# Changing an antibody against a Scardovia CRM domain-containing protein

Our target is a CRM domain-containing protein from Scardovia, possibly just one domain of it.

Target sequence: MTDFAQAPREDPTAGNPALPQDGFPQGDTASSPAPHLEPGRVRKPLTKSQIKSLRTLAQPLKPLVIIGKNNVTDAVANQVDQTLEGRELVKVQVLGESDVSSAEAAAALADRLHAAVISVMGKRAVLYRRSRRNDIDHIRLGV

Starting antibody Fv, numbered sequentially along each chain: VH: EVQLQESGPSLVKPSQTLSLTCSVTGDSVTNGLWSWIRKFPGNKLEYMGYINFDGSTYYHPSLKSRISITRDTSKNQHYLQLSSVTTEDTATYYCANTLNGYWGEGTLVTVSA VL: DIVLTQSPATLSVTPGDSVSLSCRASQSVSDYLHWYQQKSHESPRLLIKYASELNSGIPSRFSGSGSGTDFTLSINSVETEDFGMYFCQQLQSNPYTFGGGTKLEIK

A model of the two together, with the target as the first chain:
Amino acid sequence: MTDFAQAPREDPTAGNPALPQDGFPQGDTASSPAPHLEPGRVRKPLTKSQIKSLRTLAQPLKPLVIIGKNNVTDAVANQVDQTLEGRELVKVQVLGESDVSSAEAAAALADRLHAAVISVMGKRAVLYRRSRRNDIDHIRLGV
Amino acid sequence: EVQLQESGPSLVKPSQTLSLTCSVTGDSVTNGLWSWIRKFPGNKLEYMGYINFDGSTYYHPSLKSRISITRDTSKNQHYLQLSSVTTEDTATYYCANTLNGYWGEGTLVTVSA
Amino acid sequence: DIVLTQSPATLSVTPGDSVSLSCRASQSVSDYLHWYQQKSHESPRLLIKYASELNSGIPSRFSGSGSGTDFTLSINSVETEDFGMYFCQQLQSNPYTFGGGTKLEIK
Repeated sequence: MTDFAQAPREDPTAGNPALPQDGFPQGDTASSPAPHLEPGRVRKPLTKSQIKSLRTLAQPLKPLVIIGKNNVTDAVANQVDQTLEGRELVKVQVLGESDVSSAEAAAALADRLHAAVISVMGKRAVLYRRSRRNDIDHIRLGV
Repeated sequence: EVQLQESGPSLVKPSQTLSLTCSVTGDSVTNGLWSWIRKFPGNKLEYMGYINFDGSTYYHPSLKSRISITRDTSKNQHYLQLSSVTTEDTATYYCANTLNGYWGEGTLVTVSA
Repeated sequence: DIVLTQSPATLSVTPGDSVSLSCRASQSVSDYLHWYQQKSHESPRLLIKYASELNSGIPSRFSGSGSGTDFTLSINSVETEDFGMYFCQQLQSNPYTFGGGTKLEIK
């Protein structure tokens, strides 16, 4: 008789879920000050409920980052990255002279920055990423 | 609430530089795209240019040799300078964030000898 | 530059009438077209974004339609506060441009 696959371990490993995002640890390491001591954990994708909650939080946001004829530049990506680290949500908007749609810009930013695309509506998109900073009020997802 | 307020002279002599300030409250000038628009006698509107979140600018080609849009992020203000003015520059000047529908009250600037 | 032609230049109506204002672009602006209302001695007020998106706080009697070169602002059951100037603006390409306006006045 052959043994079947080993049971998965609760190891911290950052994996990419179906939505591009930097997940936060689940389970045992959420309160630990030394998460690098645990072997890999799989990041979980955002649930539909979590995405809906994030969309509600994002509705009053103004577009901070305006994408023009040069499309997704390093300046755009750096500003989005900084905003995600400080606020965990950012709304971007695309001007008519850009060669990219809001959906394309959001996908490129999410891939580059390991963020999740929360919504795409018209000329705007919203990105989410949990911040690694400990000095901010993190968004509480669904609990 | 976001509010924009223009300030500067109401009368400028030909050949001088028109300098206007837009003071912004309720939002940061480093967020989004901030612009200057003017309305001539006869209700013609002209989009003069903008400064983007990253400090990059765009200027209307007919004004490109005479216009400067800048900002001071510590004061949360952006500025219009228009050099070598003539009587044809007489207009009501607005600062705006038109993507979000924010406009200042406007200030009439008359260019007259 | 993209020229925006608004028609009619003046539209005289009685409160309660429903009206349509036209904006035609000299070349396609896709849906990058805004509509503004401006009353005497006031700043422009953004009504419609991107051809058809109602701006926050604008009454639902205002609506926009069209894409490409032909755009319409509709006001269902005009109220006395709606009289004034209406402008379209294209944001497809620089320089951004405005139409010449339509005056909506009381008959």

Every structure and outcome here is predicted rather than measured, and real binding may differ.

## The heavy CDR1 loop and the light chain's polar contacts

We begin in heavy CDR1, with heavy N31S. Predicted affinity stays about the same. The asparagine rests against target L64, and the smaller serine does too, although the pose shifts. This contact seems not to need the amide group. With nothing gained, the starting antibody remains the best design so far, and we move on from it only when a mutant ranks higher.

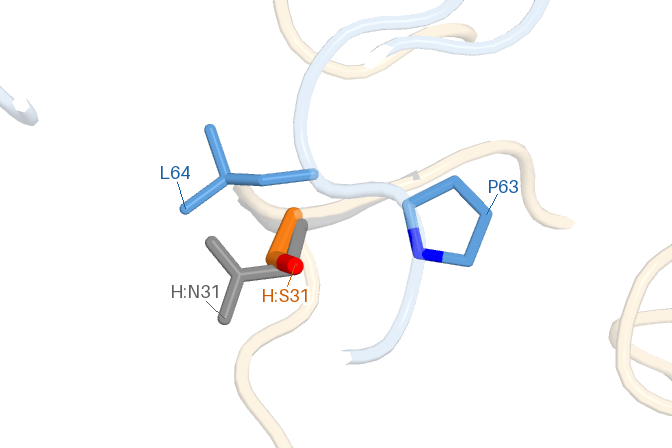
Heavy N31S beside target P63 and L64, with the old side chain in gray, the new one in orange and the target's residues in blue. Throughout, dashed lines are the polar contacts of just the one model drawn; the text goes by what most predictions agree on, which may be fewer bonds.

Now cross to light CDR3 for light Y96L. Predicted affinity falls sharply. The tyrosine makes a hydrogen bond to target E97, and with leucine the antibody can no longer be placed reliably on the target. Leucine has neither a hydroxyl to offer that carboxylate nor a broad ring, and either loss could matter. We keep the tyrosine.

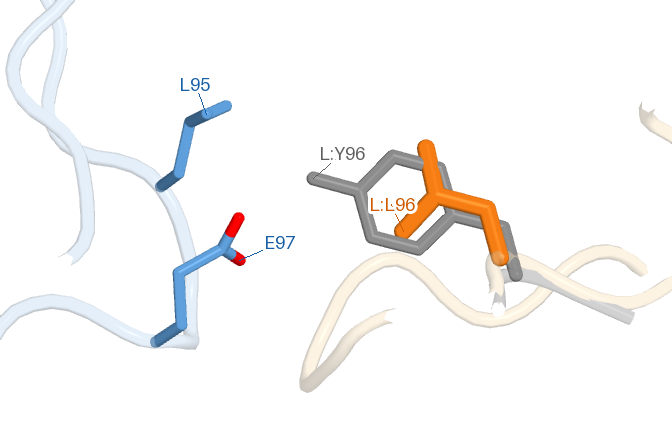
Light Y96L, shown with target L95 and E97.

Back in heavy CDR1, the mutant heavy L33K ranks about level with the best design so far. Leucine lies against target I66, whereas lysine touches target T56 and hydrogen bonds to its backbone. Notice that this is a different pose, so we cannot conclude that a charge is comfortable beside target I66. The change is not carried forward.

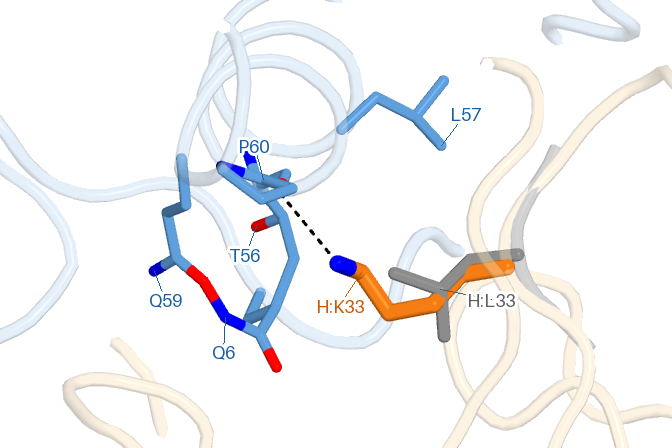
Heavy L33K, shown with target T56, L57, Q59 and P60.

What about light D31Y, in light CDR1? It is predicted to be severely damaging. The aspartate forms a salt bridge with target K123, and the mutant has no dependable pose. The likely reason is that a bulky, neutral tyrosine cannot replace a compact negative charge facing a lysine. The aspartate stays.

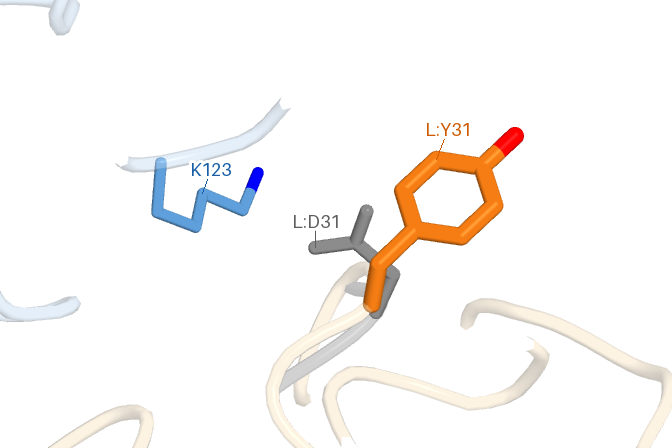
Light D31Y beside target K123.

## The heavy loops around target I66

Our next mutant is heavy F53H, in heavy CDR2, and it ranks far lower. Phenylalanine nestles among target V65, I66, A75, V76 and Q79, a mostly nonpolar patch formed by a strand and a helix. Histidine keeps a ring, but a smaller and more polar one, which probably suits this patch poorly. No convincing pose emerges, and we set the change aside.

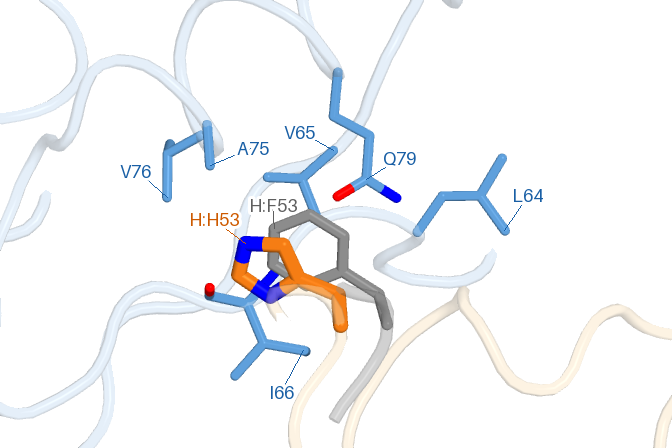
Heavy F53H among target L64, V65, I66, A75, V76 and Q79.

With heavy L99T, in heavy CDR3, predicted affinity is much lower. The leucine sits against two hydrophobic target residues, I66 and L95. Threonine is shorter and brings a hydroxyl, so it presumably covers them less well, though the mutant's pose is too uncertain to show us. We retain the leucine.

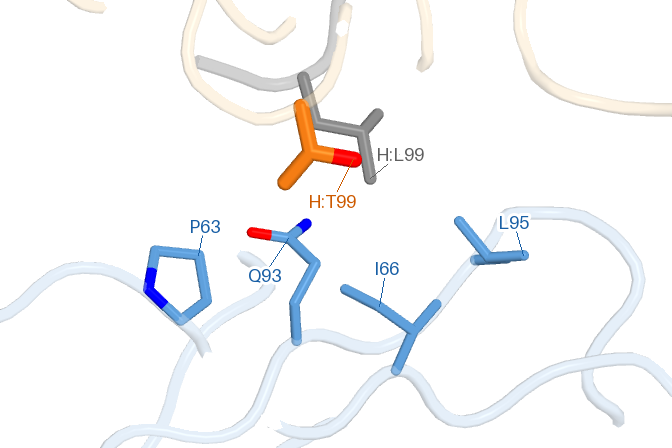
Heavy L99T near target P63, I66, Q93 and L95.

We return to the phenylalanine with heavy F53N. Predicted affinity falls, though less steeply than with histidine. Again we lose a well-defined pose, and with it the packing across the target's strand and helix. Both mutants suggest that this patch prefers a large nonpolar side chain. The contacts do not tell us why asparagine costs less. Phenylalanine remains.

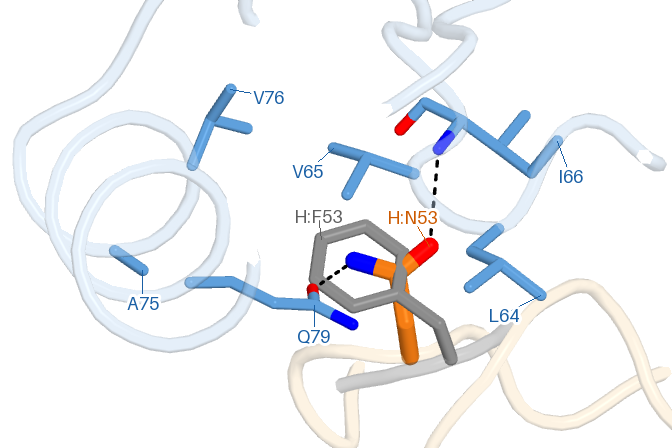
Heavy F53N among target L64, V65, I66, A75, V76 and Q79.

One position earlier, heavy N52V is predicted to be tolerated, with no real gain or loss. Asparagine hydrogen bonds to the backbone of target I66, which a valine side chain cannot do. The antibody takes a different pose, where valine meets target L57 and P60. Those nonpolar contacts may compensate, but they say little about valine in the original pose. We stay with the starting antibody.

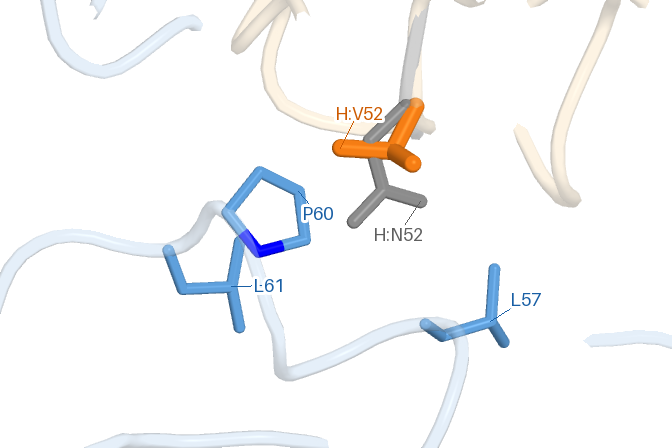
Heavy N52V, shown with target L57, P60 and L61.

## Around the target loops at K62 and E97

Consider heavy N100E, in heavy CDR3. Predicted affinity rises. Asparagine only grazes target K62 and P63. In a shifted pose, glutamate brushes the same pair and also target Q93. Such faint contacts hardly explain the gain, but a negative charge plausibly suits a site that includes target K62, K123 and R124. This mutant becomes the best design so far.

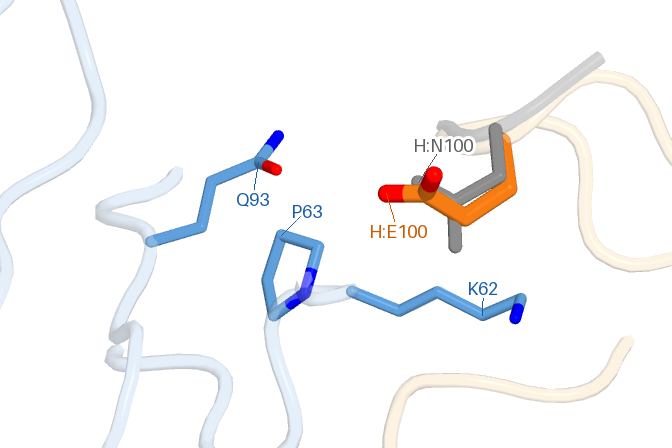
Heavy N100E near target K62, P63 and Q93.

On that background we try light N94K, in light CDR3, and the mutant ranks lower. Asparagine hydrogen bonds to target E97. Lysine lies along the same glutamate and forms a salt bridge with it, while the pose shifts. That looks attractive on paper, so the contacts alone do not account for the result. Perhaps confining a long, charged side chain and stripping away its water costs more than the pairing returns. We drop this change.

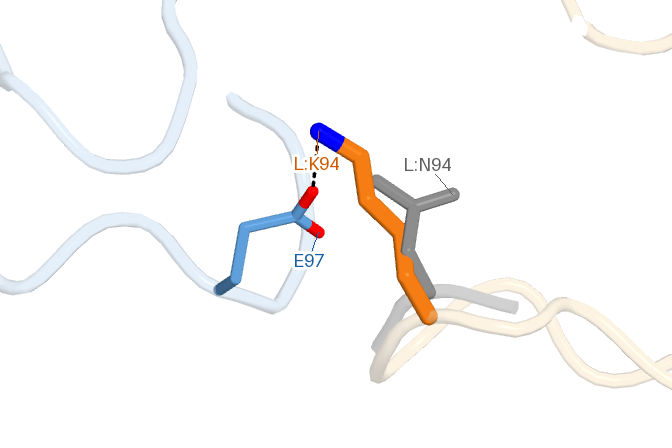
Light N94K beside target E97.

In heavy CDR1, heavy N31F leaves predicted affinity essentially unchanged. Phenylalanine keeps the contact with target L64 and also reaches target Q79. Elsewhere, heavy D27 gains a salt bridge with target K62, while heavy F53 loses contact with target I66. These effects may offset one another. Together with the serine mutant, this suggests a permissive position, and we leave it as asparagine.

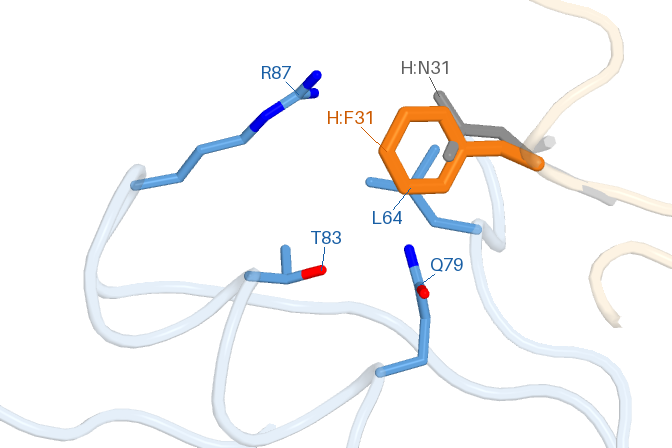
Heavy N31F near target L64, Q79, T83 and R87.

Now we revisit light CDR3 with light N94L. Predicted affinity is higher. The asparagine's hydrogen bond to target E97 gives way to leucine packing against that residue, and the pose shifts. Remember that glutamate has a short hydrocarbon stem beneath its charge. Comparing asparagine, lysine and leucine, we can infer that nonpolar packing may serve better here than a polar partner does. The best design so far now carries heavy N100E and light N94L.

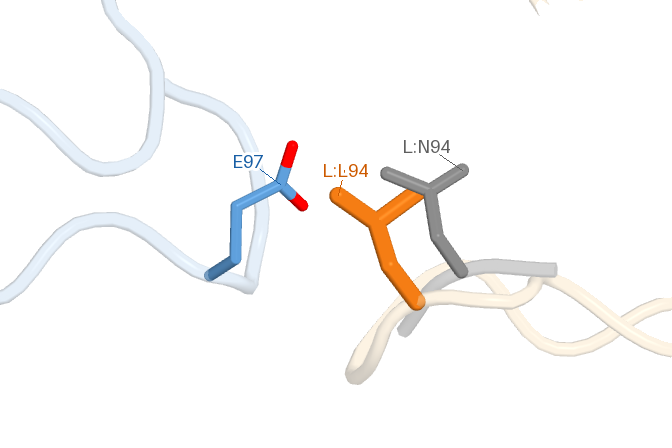
Light N94L beside target E97.

## Backbone contacts at target G96 and L64

In the same loop, light Q92K is predicted to be advantageous. Glutamine and lysine make the same contacts: each touches target G96, hydrogen bonds to its backbone, and shares a backbone-to-backbone hydrogen bond with target E97. The difference appears on the other chain, where heavy L33 now reaches target L95. That added packing may contribute, although it is unclear how the lysine would bring it about. We add this change to the best design so far.

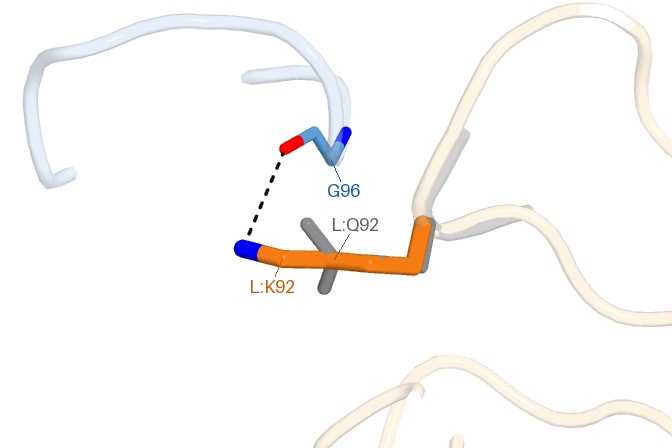
Light Q92K beside target G96.

Take heavy G32E, in heavy CDR1. Predicted affinity is lower. The glycine's backbone hydrogen bonds to the backbone of target L64, whereas glutamate makes no consistent contact with the target. Heavy Y50 picks up packing against target L95 and a hydrogen bond to target E97, but apparently these do not make up the loss. Having no side chain probably lets glycine bring the two backbones together, and it stays.

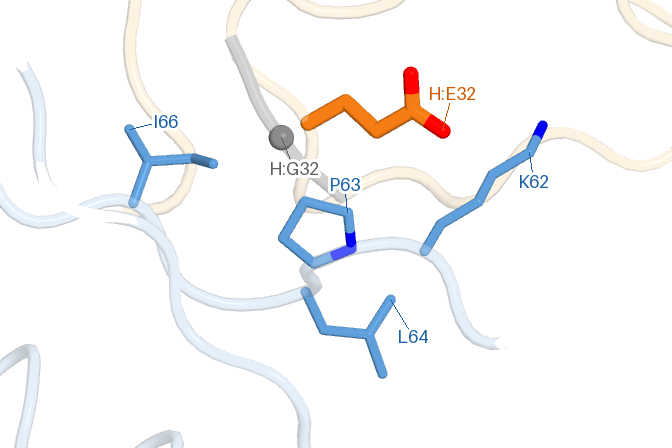
Heavy G32E near target K62, P63, L64 and I66.

## The interface as a whole

The best design overall combines heavy N100E, light N94L and light Q92K. Its predicted affinity is far higher than that of the starting antibody, and its interface is modelled with confidence. In this complex, heavy E100 forms a salt bridge with target R124, which supports our earlier reading of its charge.

Final antibody: VH: EVQLQESGPSLVKPSQTLSLTCSVTGDSVTNGLWSWIRKFPGNKLEYMGYINFDGSTYYHPSLKSRISITRDTSKNQHYLQLSSVTTEDTATYYCANTLEGYWGEGTLVTVSA VL: DIVLTQSPATLSVTPGDSVSLSCRASQSVSDYLHWYQQKSHESPRLLIKYASELNSGIPSRFSGSGSGTDFTLSINSVETEDFGMYFCQQLKSLPYTFGGGTKLEIK

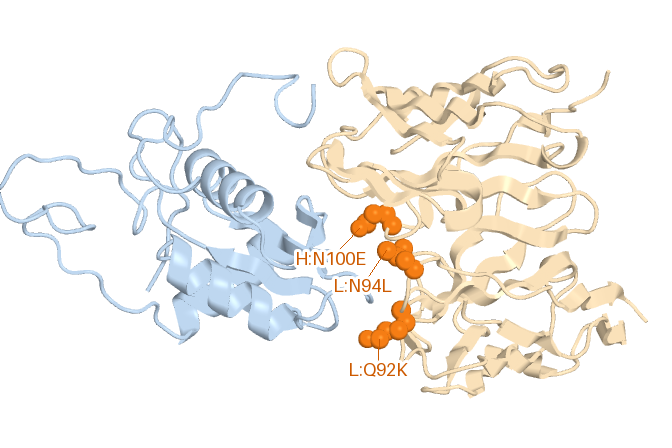
The whole final complex, with the target in pale blue, the antibody in pale orange and the side chains of heavy E100, light K92 and light L94 as orange spheres.

So what does this target want? The predictions favor a hydrophobic center supplied by the heavy chain. That means a large nonpolar ring at heavy F53, against target V65, I66, V76 and Q79, and an aliphatic side chain at heavy L99, which joins heavy L33 over target I66 and L95. Beside them, heavy G32 and heavy N52 hydrogen bond to the target's backbone.

Around that center, they favor acids at light D31 and heavy E100, facing target K123 and R124. Target E97 is best served by a hydrogen-bonding aromatic at light Y96 and a nonpolar neighbor at light L94, while light K92 holds the backbone of the same target loop. Light Y32, light Y50 and heavy Y102 also make contacts, though no mutant tests them.

The predictions argue against smaller, polar replacements for heavy F53 or heavy L99, against giving up light D31 or light Y96, and against glutamate in place of heavy G32. They also disfavor lysine at light position 94, even with a salt bridge on offer: against this target, an opposite charge is favored only where it also fits.